# Refining a minibinder against a Chloroflexota RHS repeat protein

Target, possibly one domain of the protein: MRVDVKPLTHWVIYKGYTVRFTRRSPQRTEGVLTTPEGVQVRFTYDASNRIITLPNERIRIDEYGWEVERMPYEPSNDT

Starting minibinder: SSEEEELAFQLAEDAIDFLRAAAVSKDLRDRFEGKSNREIADQVRSQLERNFKLNGISGYLPKYQKEFDEAYNAVLRAQ

Backbone model:
């Protein structure tokens, strides 16, 4: 099943990251980012609202992969 | 596998689309803060190759090679 992750992929390019996907579904993509410094960070991406969730923050991106908002992340809503 | 092949096509298409946008948008290229057109195009190619490795994709797909090369060269020529 093809999942639309183009905004996420463009954001990854802008940041200079690389990405390994561990789960792909129509609405939610999960994986591991590697930063230019070599730091690995787990993420999820929700295609319906274009929000990337990281351990300590959430980032909303536009359809071209540009960051439009950064928000604090509350761990009590994760699992 | 079919799943691996689908991911490879998605990653390649997204990278090609990014290069096409970069070739026609100085705004987009300027967001790479001082990188030359060649450095931008090389970064996209390097990130795609690394993303293939991280996701277990063993090679560049011949189907998209011409499109990628054309988009890459369009970035090199961009004004």
């Amino acid at each position: 099943m093809r999942v639309d992750v183009k905004p996420l992929t463009h954001w990854v390019i802008y940041k200079g990251y690389t990405v390994r996907f561990t789960r792909r579904s129509p609405q939610r993509t999960e994986g591991v980012l590697t930063t230019p410094e070599g730091v690995q960070v787990r993420f999820t991406y929700d295609a319906s609202n274009r929000i990337i969730t990281l351990p300590n923050e959430r980032i909303r991106i536009d359809e071209y992969g540009w960051e439009v908002e950064r928000m604090p992340y509350e761990p009590s809503n994760d699992t | 596998s079919s799943e691996e092949e689908e991911l490879a096509f998605q990653l390649a298409e997204d990278a090609i689309d990014f290069l096409r946008a970069a070739a026609v948008s100085k705004d987009l290229r300027d967001r790479f803060e001082g990188k030359s057109n060649r450095e931008i195009a090389d970064q996209v190619r390097s990130q795609l190759e690394r993303n293939f490795k991280l996701n277990g994709i063993s090679g560049y797909l011949p189907k998209y090679q011409k499109e990628f090369d054309e988009a890459y060269n369009a970035v090199l020529r961009a004004q």

The binder's first and third helices lie against the target's helical K6 to Y14 and the strand around T18 to F21, while its second helix reaches target Y14 and W66. All structures and effects on binding here come from computation rather than experiment. Each trial alters the working design, the best so far, and is compared with it.

## Trial 1

What comes of D to W at position 14, L to W at 28 and R to Y at 31?

The variant ranks far lower. Binder W14 loses aspartate's hydrogen bonds to target T9 and H10, a plausible cost, although the new rings at 28 and 31, both against target W66, may contribute.

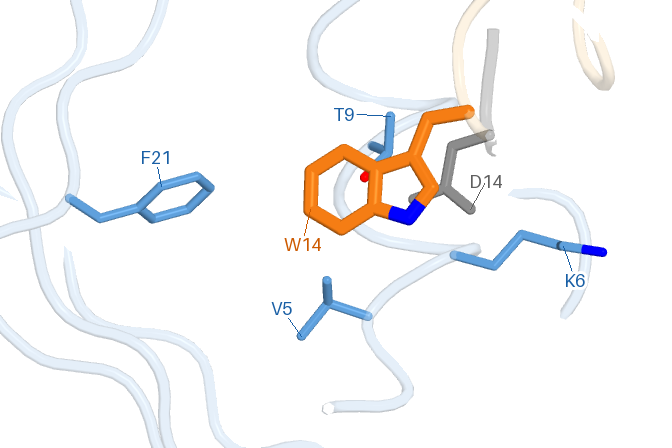
D to W at position 14 near target K6, T9 and F21, with the old side chain gray, the new orange and target residues blue. Only one of the repeated predictions is pictured each time, with dashes for its possible hydrogen bonds; the text goes by what most predictions agree on, which may be fewer bonds.

## Trial 2

How about Q to E at position 10 and N to L at 51?

This pair outperforms the start in silico and is carried forward. Binder E10 trades a hydrogen bond to target V3 for a salt bridge with target R24. Binder L51 gives up bonding to the target's V19 backbone for hydrophobic contact with V12. Either exchange could explain the gain.

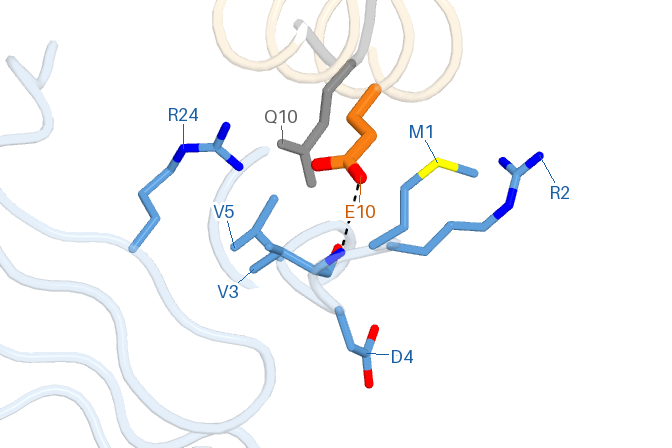
Q to E at position 10, near target V3 and R24.

## Trial 3

What follows from F to I at position 9, E to A at 10 and L to I at 54?

The ranking hardly moves, so the working design stays. Position 9 has no lasting target contact, and binder I54 still meets target T18 and R20. Alanine forfeits the bridge to target R24, suggesting it is dispensable here.

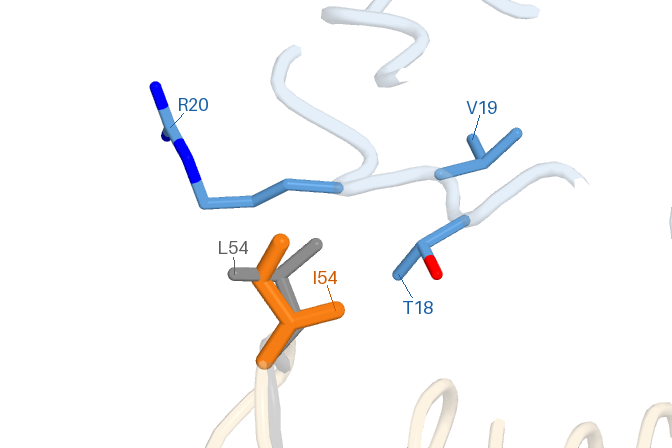
L to I at position 54, beside target T18, V19 and R20.

## Trial 4

How do F to L at position 9 and N to T at 55 fare?

Predicted binding is much worse. Binder N55 hydrogen-bonds to the target backbone at V19 and F21, whereas the shorter threonine only grazes R20. Since position 9 remains uninvolved, those lost bonds are the likelier cause.

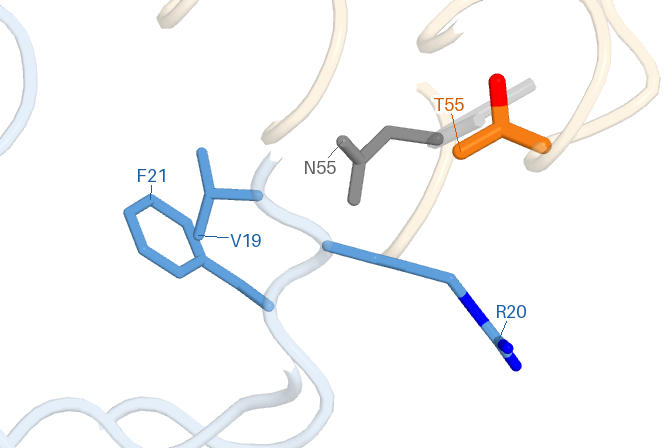
N to T at position 55, beside target V19, R20 and F21.

## Trial 5

What happens with A to P at position 15 and Q to A at 47?

They are predicted to destabilize the complex greatly. Alanine cannot replace binder Q47's hydrogen bond to the target's Y17 backbone. Proline adds contact with target T9 and I13 but may distort the binder's first helix.

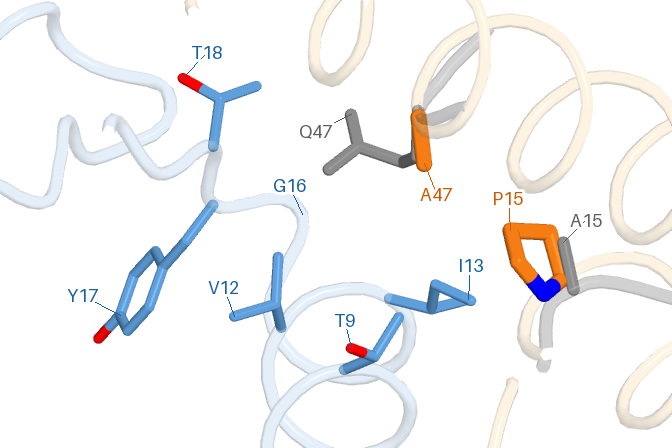
Q to A at position 47 and A to P at 15, with target T9, I13 and Y17.

## Trial 6

What about F to A at position 9 and E to D at 10?

The variant ranks about level and is not kept. Binder D10 retains the charge, pairing with target R2 as well as R24. Position 9 again forms no persistent contact.

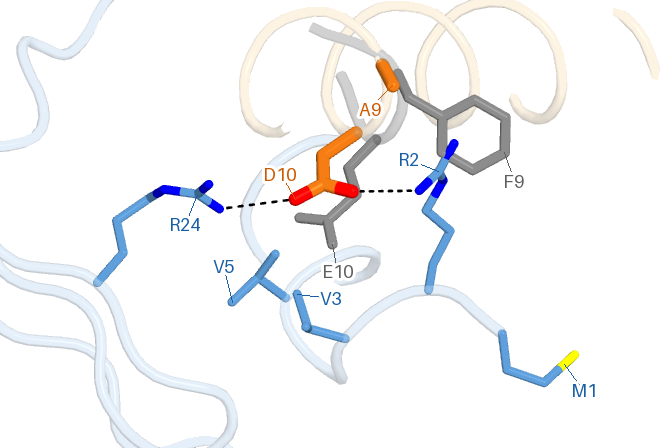
E to D at position 10 and F to A at 9, with target R2 and R24.

## Trial 7

What comes of L to M at position 28 and Q to M at 47?

The design underperforms in silico. Binder M47 bonds through its backbone to target T18 but lacks glutamine's amide and its bond to target Y17. Binder M28 loses contact with target W66, which may also matter.

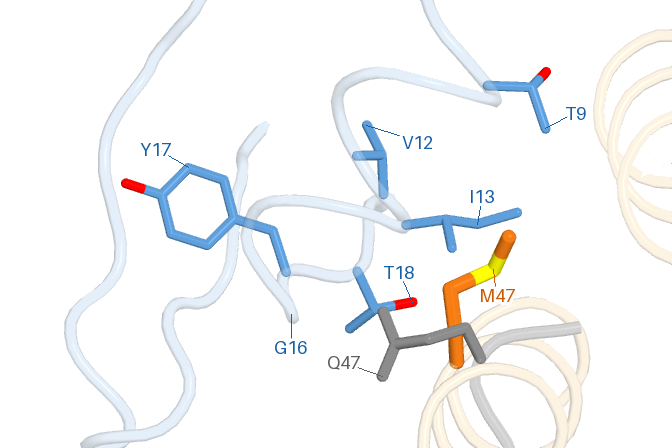
Q to M at position 47, near target I13, Y17 and T18.

## Trial 8

How do E to V at position 10 and D to L at 14 fare?

They rank far lower. The binder cannot be placed reliably, so its new contacts are unknown. Both hydrophobic replacements lack the carboxylates that engage target R24 and T9, a possible explanation.

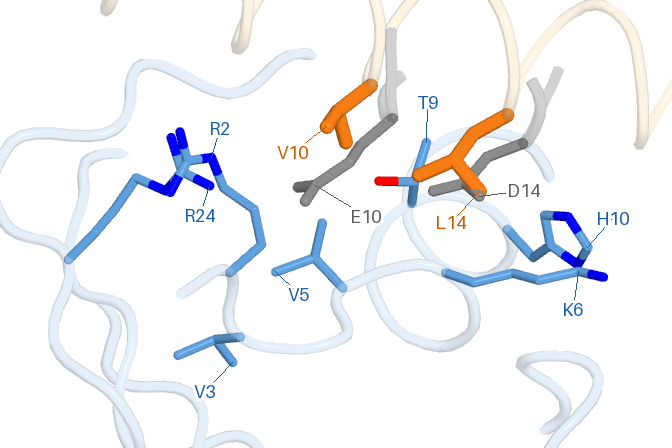
D to L at position 14 and E to V at 10, with target T9, H10 and R24.

## Trial 9

What happens with L to I at position 28 and R to K at 31?

The result is predicted to bind better and becomes the working design. Both residues still touch target W66, and binder K31 keeps the backbone hydrogen bond to target Y14. Binder F18 regains contact with that tyrosine, but the contacts otherwise explain little.

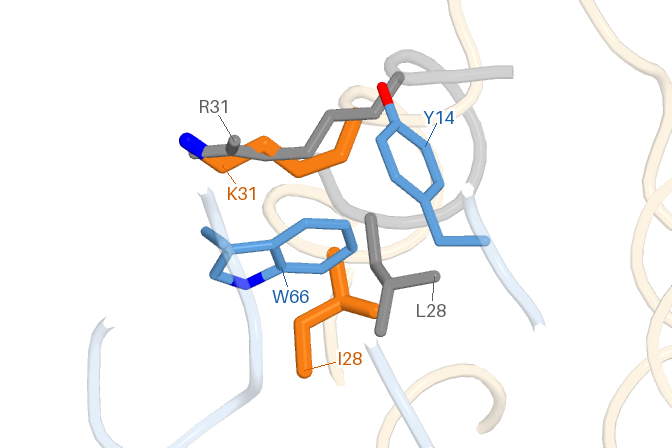
R to K at position 31 and L to I at 28, beside target Y14 and W66.

## Trial 10

How about I to L at position 28 and Q to F at 47?

This variant underperforms badly in silico. Binder F47 rests against target T9, V12 and I13 but loses the bond to Y17, suggesting that hydrophobic contact is a poor substitute. Binder L28 also slips away from target W66.

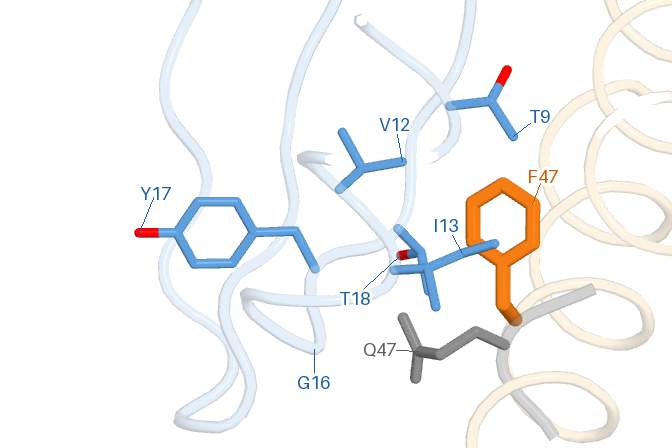
Q to F at position 47, near target V12, I13 and Y17.

## Trial 11

What follows from F to Y at position 18 and K to V at 31?

The ranking falls sharply. Binder Y18 keeps target H10 and I13 but loses Y14 and W66, perhaps because its hydroxyl fits poorly. Binder V31 also drops the backbone bond to target Y14.

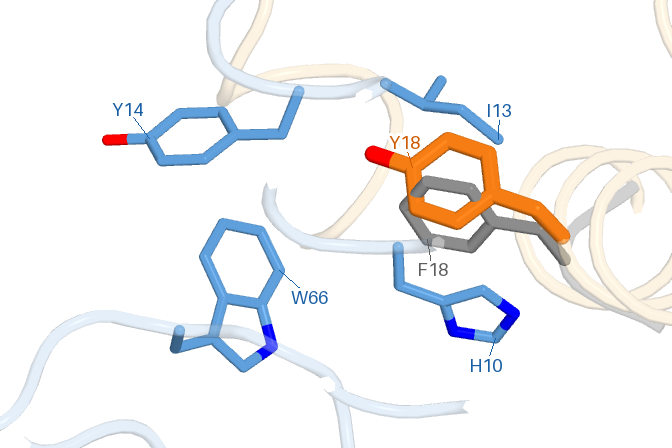
F to Y at position 18, among target H10, I13, Y14 and W66.

## Trial 12

What about D to I at position 17 and F to Y at 18?

Modelled binding is far worse. Isoleucine removes binder D17's salt bridge with target K6 and touches target V5 instead. Tyrosine again misses target Y14 and W66, so both changes are suspect.

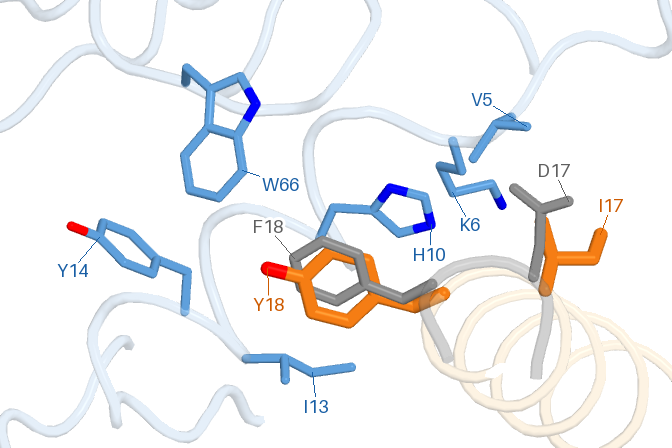
F to Y at position 18 and D to I at 17, with target K6, Y14 and W66.

## Trial 13

How do D to E at position 14, F to W at 18 and R to A at 50 fare?

Together they are predicted to destabilize the complex severely. The longer binder E14 bonds to target H10 but no longer T9. Binder W18 loses target W66, while binder A50 meets target T18. Preserving charge and aromaticity seems insufficient.

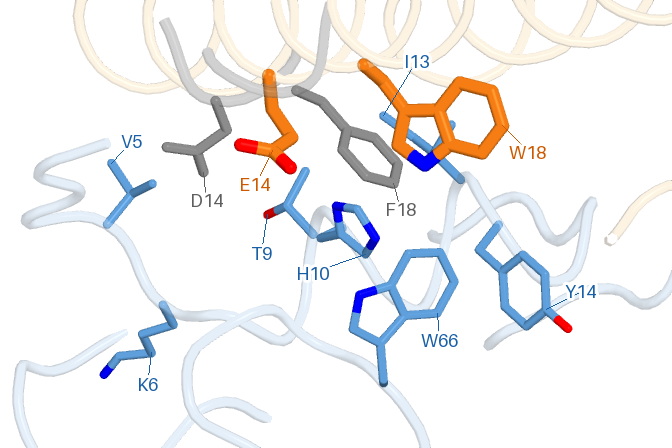
D to E at position 14 and F to W at 18, with target T9, H10 and W66.

## Trial 14

What comes of L to K at position 7 and F to L at 18?

The pair ranks much lower. Binder L7 nestles against target F21 and R24, which lysine only brushes, possibly through charge repulsion from the arginine. The smaller binder L18 no longer reaches target W66.

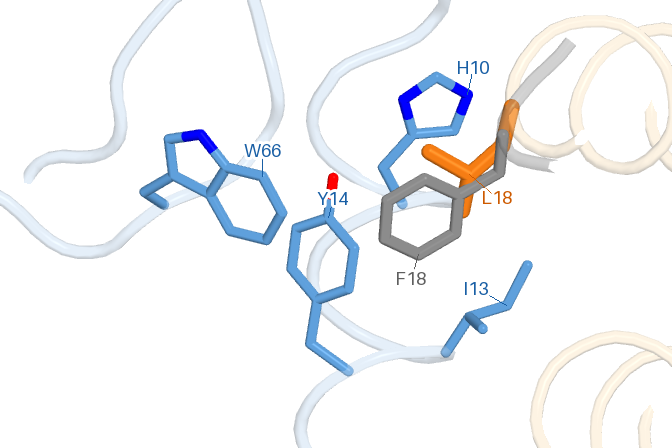
F to L at position 18, among target H10, I13, Y14 and W66.

## Trial 15

What happens with E to W at position 10, D to W at 14 and F to L at 18?

This design is predicted to bind far worse. Both tryptophans find target V5, but the salt bridge to target R24 and hydrogen bond to target T9 disappear. Leucine again misses target W66. Added bulk apparently fails to compensate.

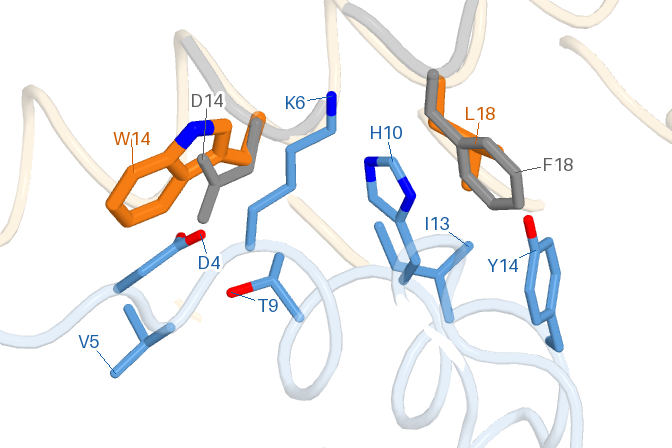
D to W at position 14 and F to L at 18, with target V5, T9 and H10.

## Trial 16

What follows from A to N at position 21, L to N at 51 and G to K at 59?

The variant ranks higher, and all three changes are kept. Binder N51 restores the hydrogen bond to the target's V19 backbone, a plausible source of the gain. Binder N21 only skims target H10 and binder K59 has no lasting contact, but their contributions cannot be excluded.

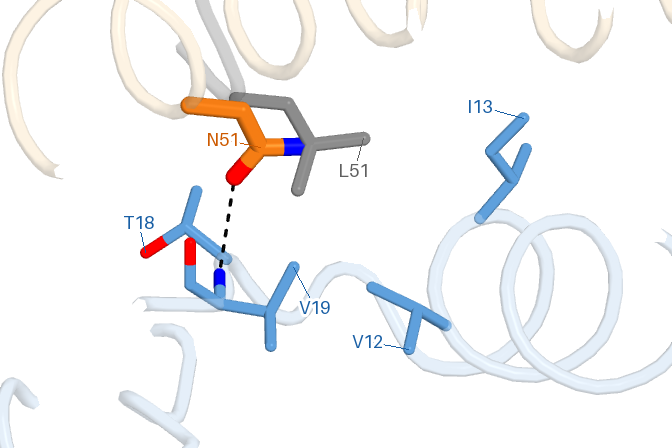
L to N at position 51, near target V12, T18 and V19.

## Trial 17

How about E to D at position 6, L to E at 11 and F to Y at 32?

They underperform in silico and are dropped. Binder D6 gains a salt bridge with target R2. Binder E11 bonds to target T9 while binder D14 loses that bond, suggesting competition, and binder Y32 sits more loosely against target Y14.

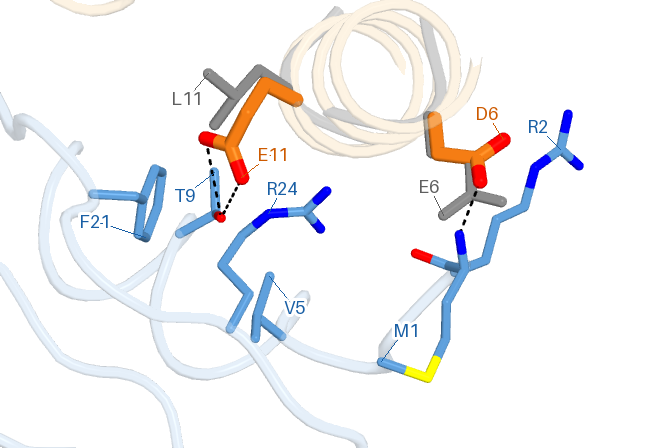
E to D at position 6 and L to E at 11, with target R2, T9 and F21.

## What does this target want from a binder?

The best design comes from trial 16 and ranks far above the start, differing by E10, N21, I28, K31 and K59. Its interface is confidently predicted.

Final sequence: SSEEEELAFELAEDAIDFLRNAAVSKDIRDKFEGKSNREIADQVRSQLERNFKLNGISKYLPKYQKEFDEAYNAVLRAQ

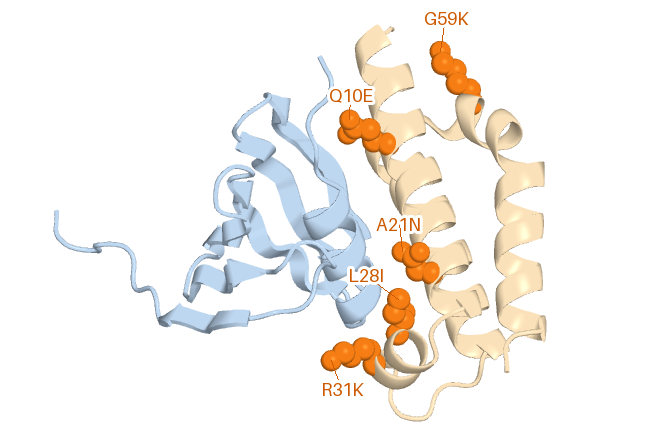
The final complex, with the target pale blue, the binder pale orange and side chains differing from the start as orange spheres.

The predictions favor binder amides, Q43, Q47, N51 and N55, that hydrogen-bond to the target backbone between V12 and F21. On the first helix they favor short acids, D14 and D17, facing target T9 and K6, phenylalanine at 18 against target H10, I13 and Y14, and leucines at 7 and 11 against target F21. Binder I28 and K31 together suit the target's Y14 and W66 patch, while binder positions 9 and 10 appear more tolerant.

The predictions discourage replacing binder D14, F18, Q47 or N55, and generally disfavor trading their polar bonds for hydrophobic bulk. Because every trial combines changes, each position's preference remains an inference.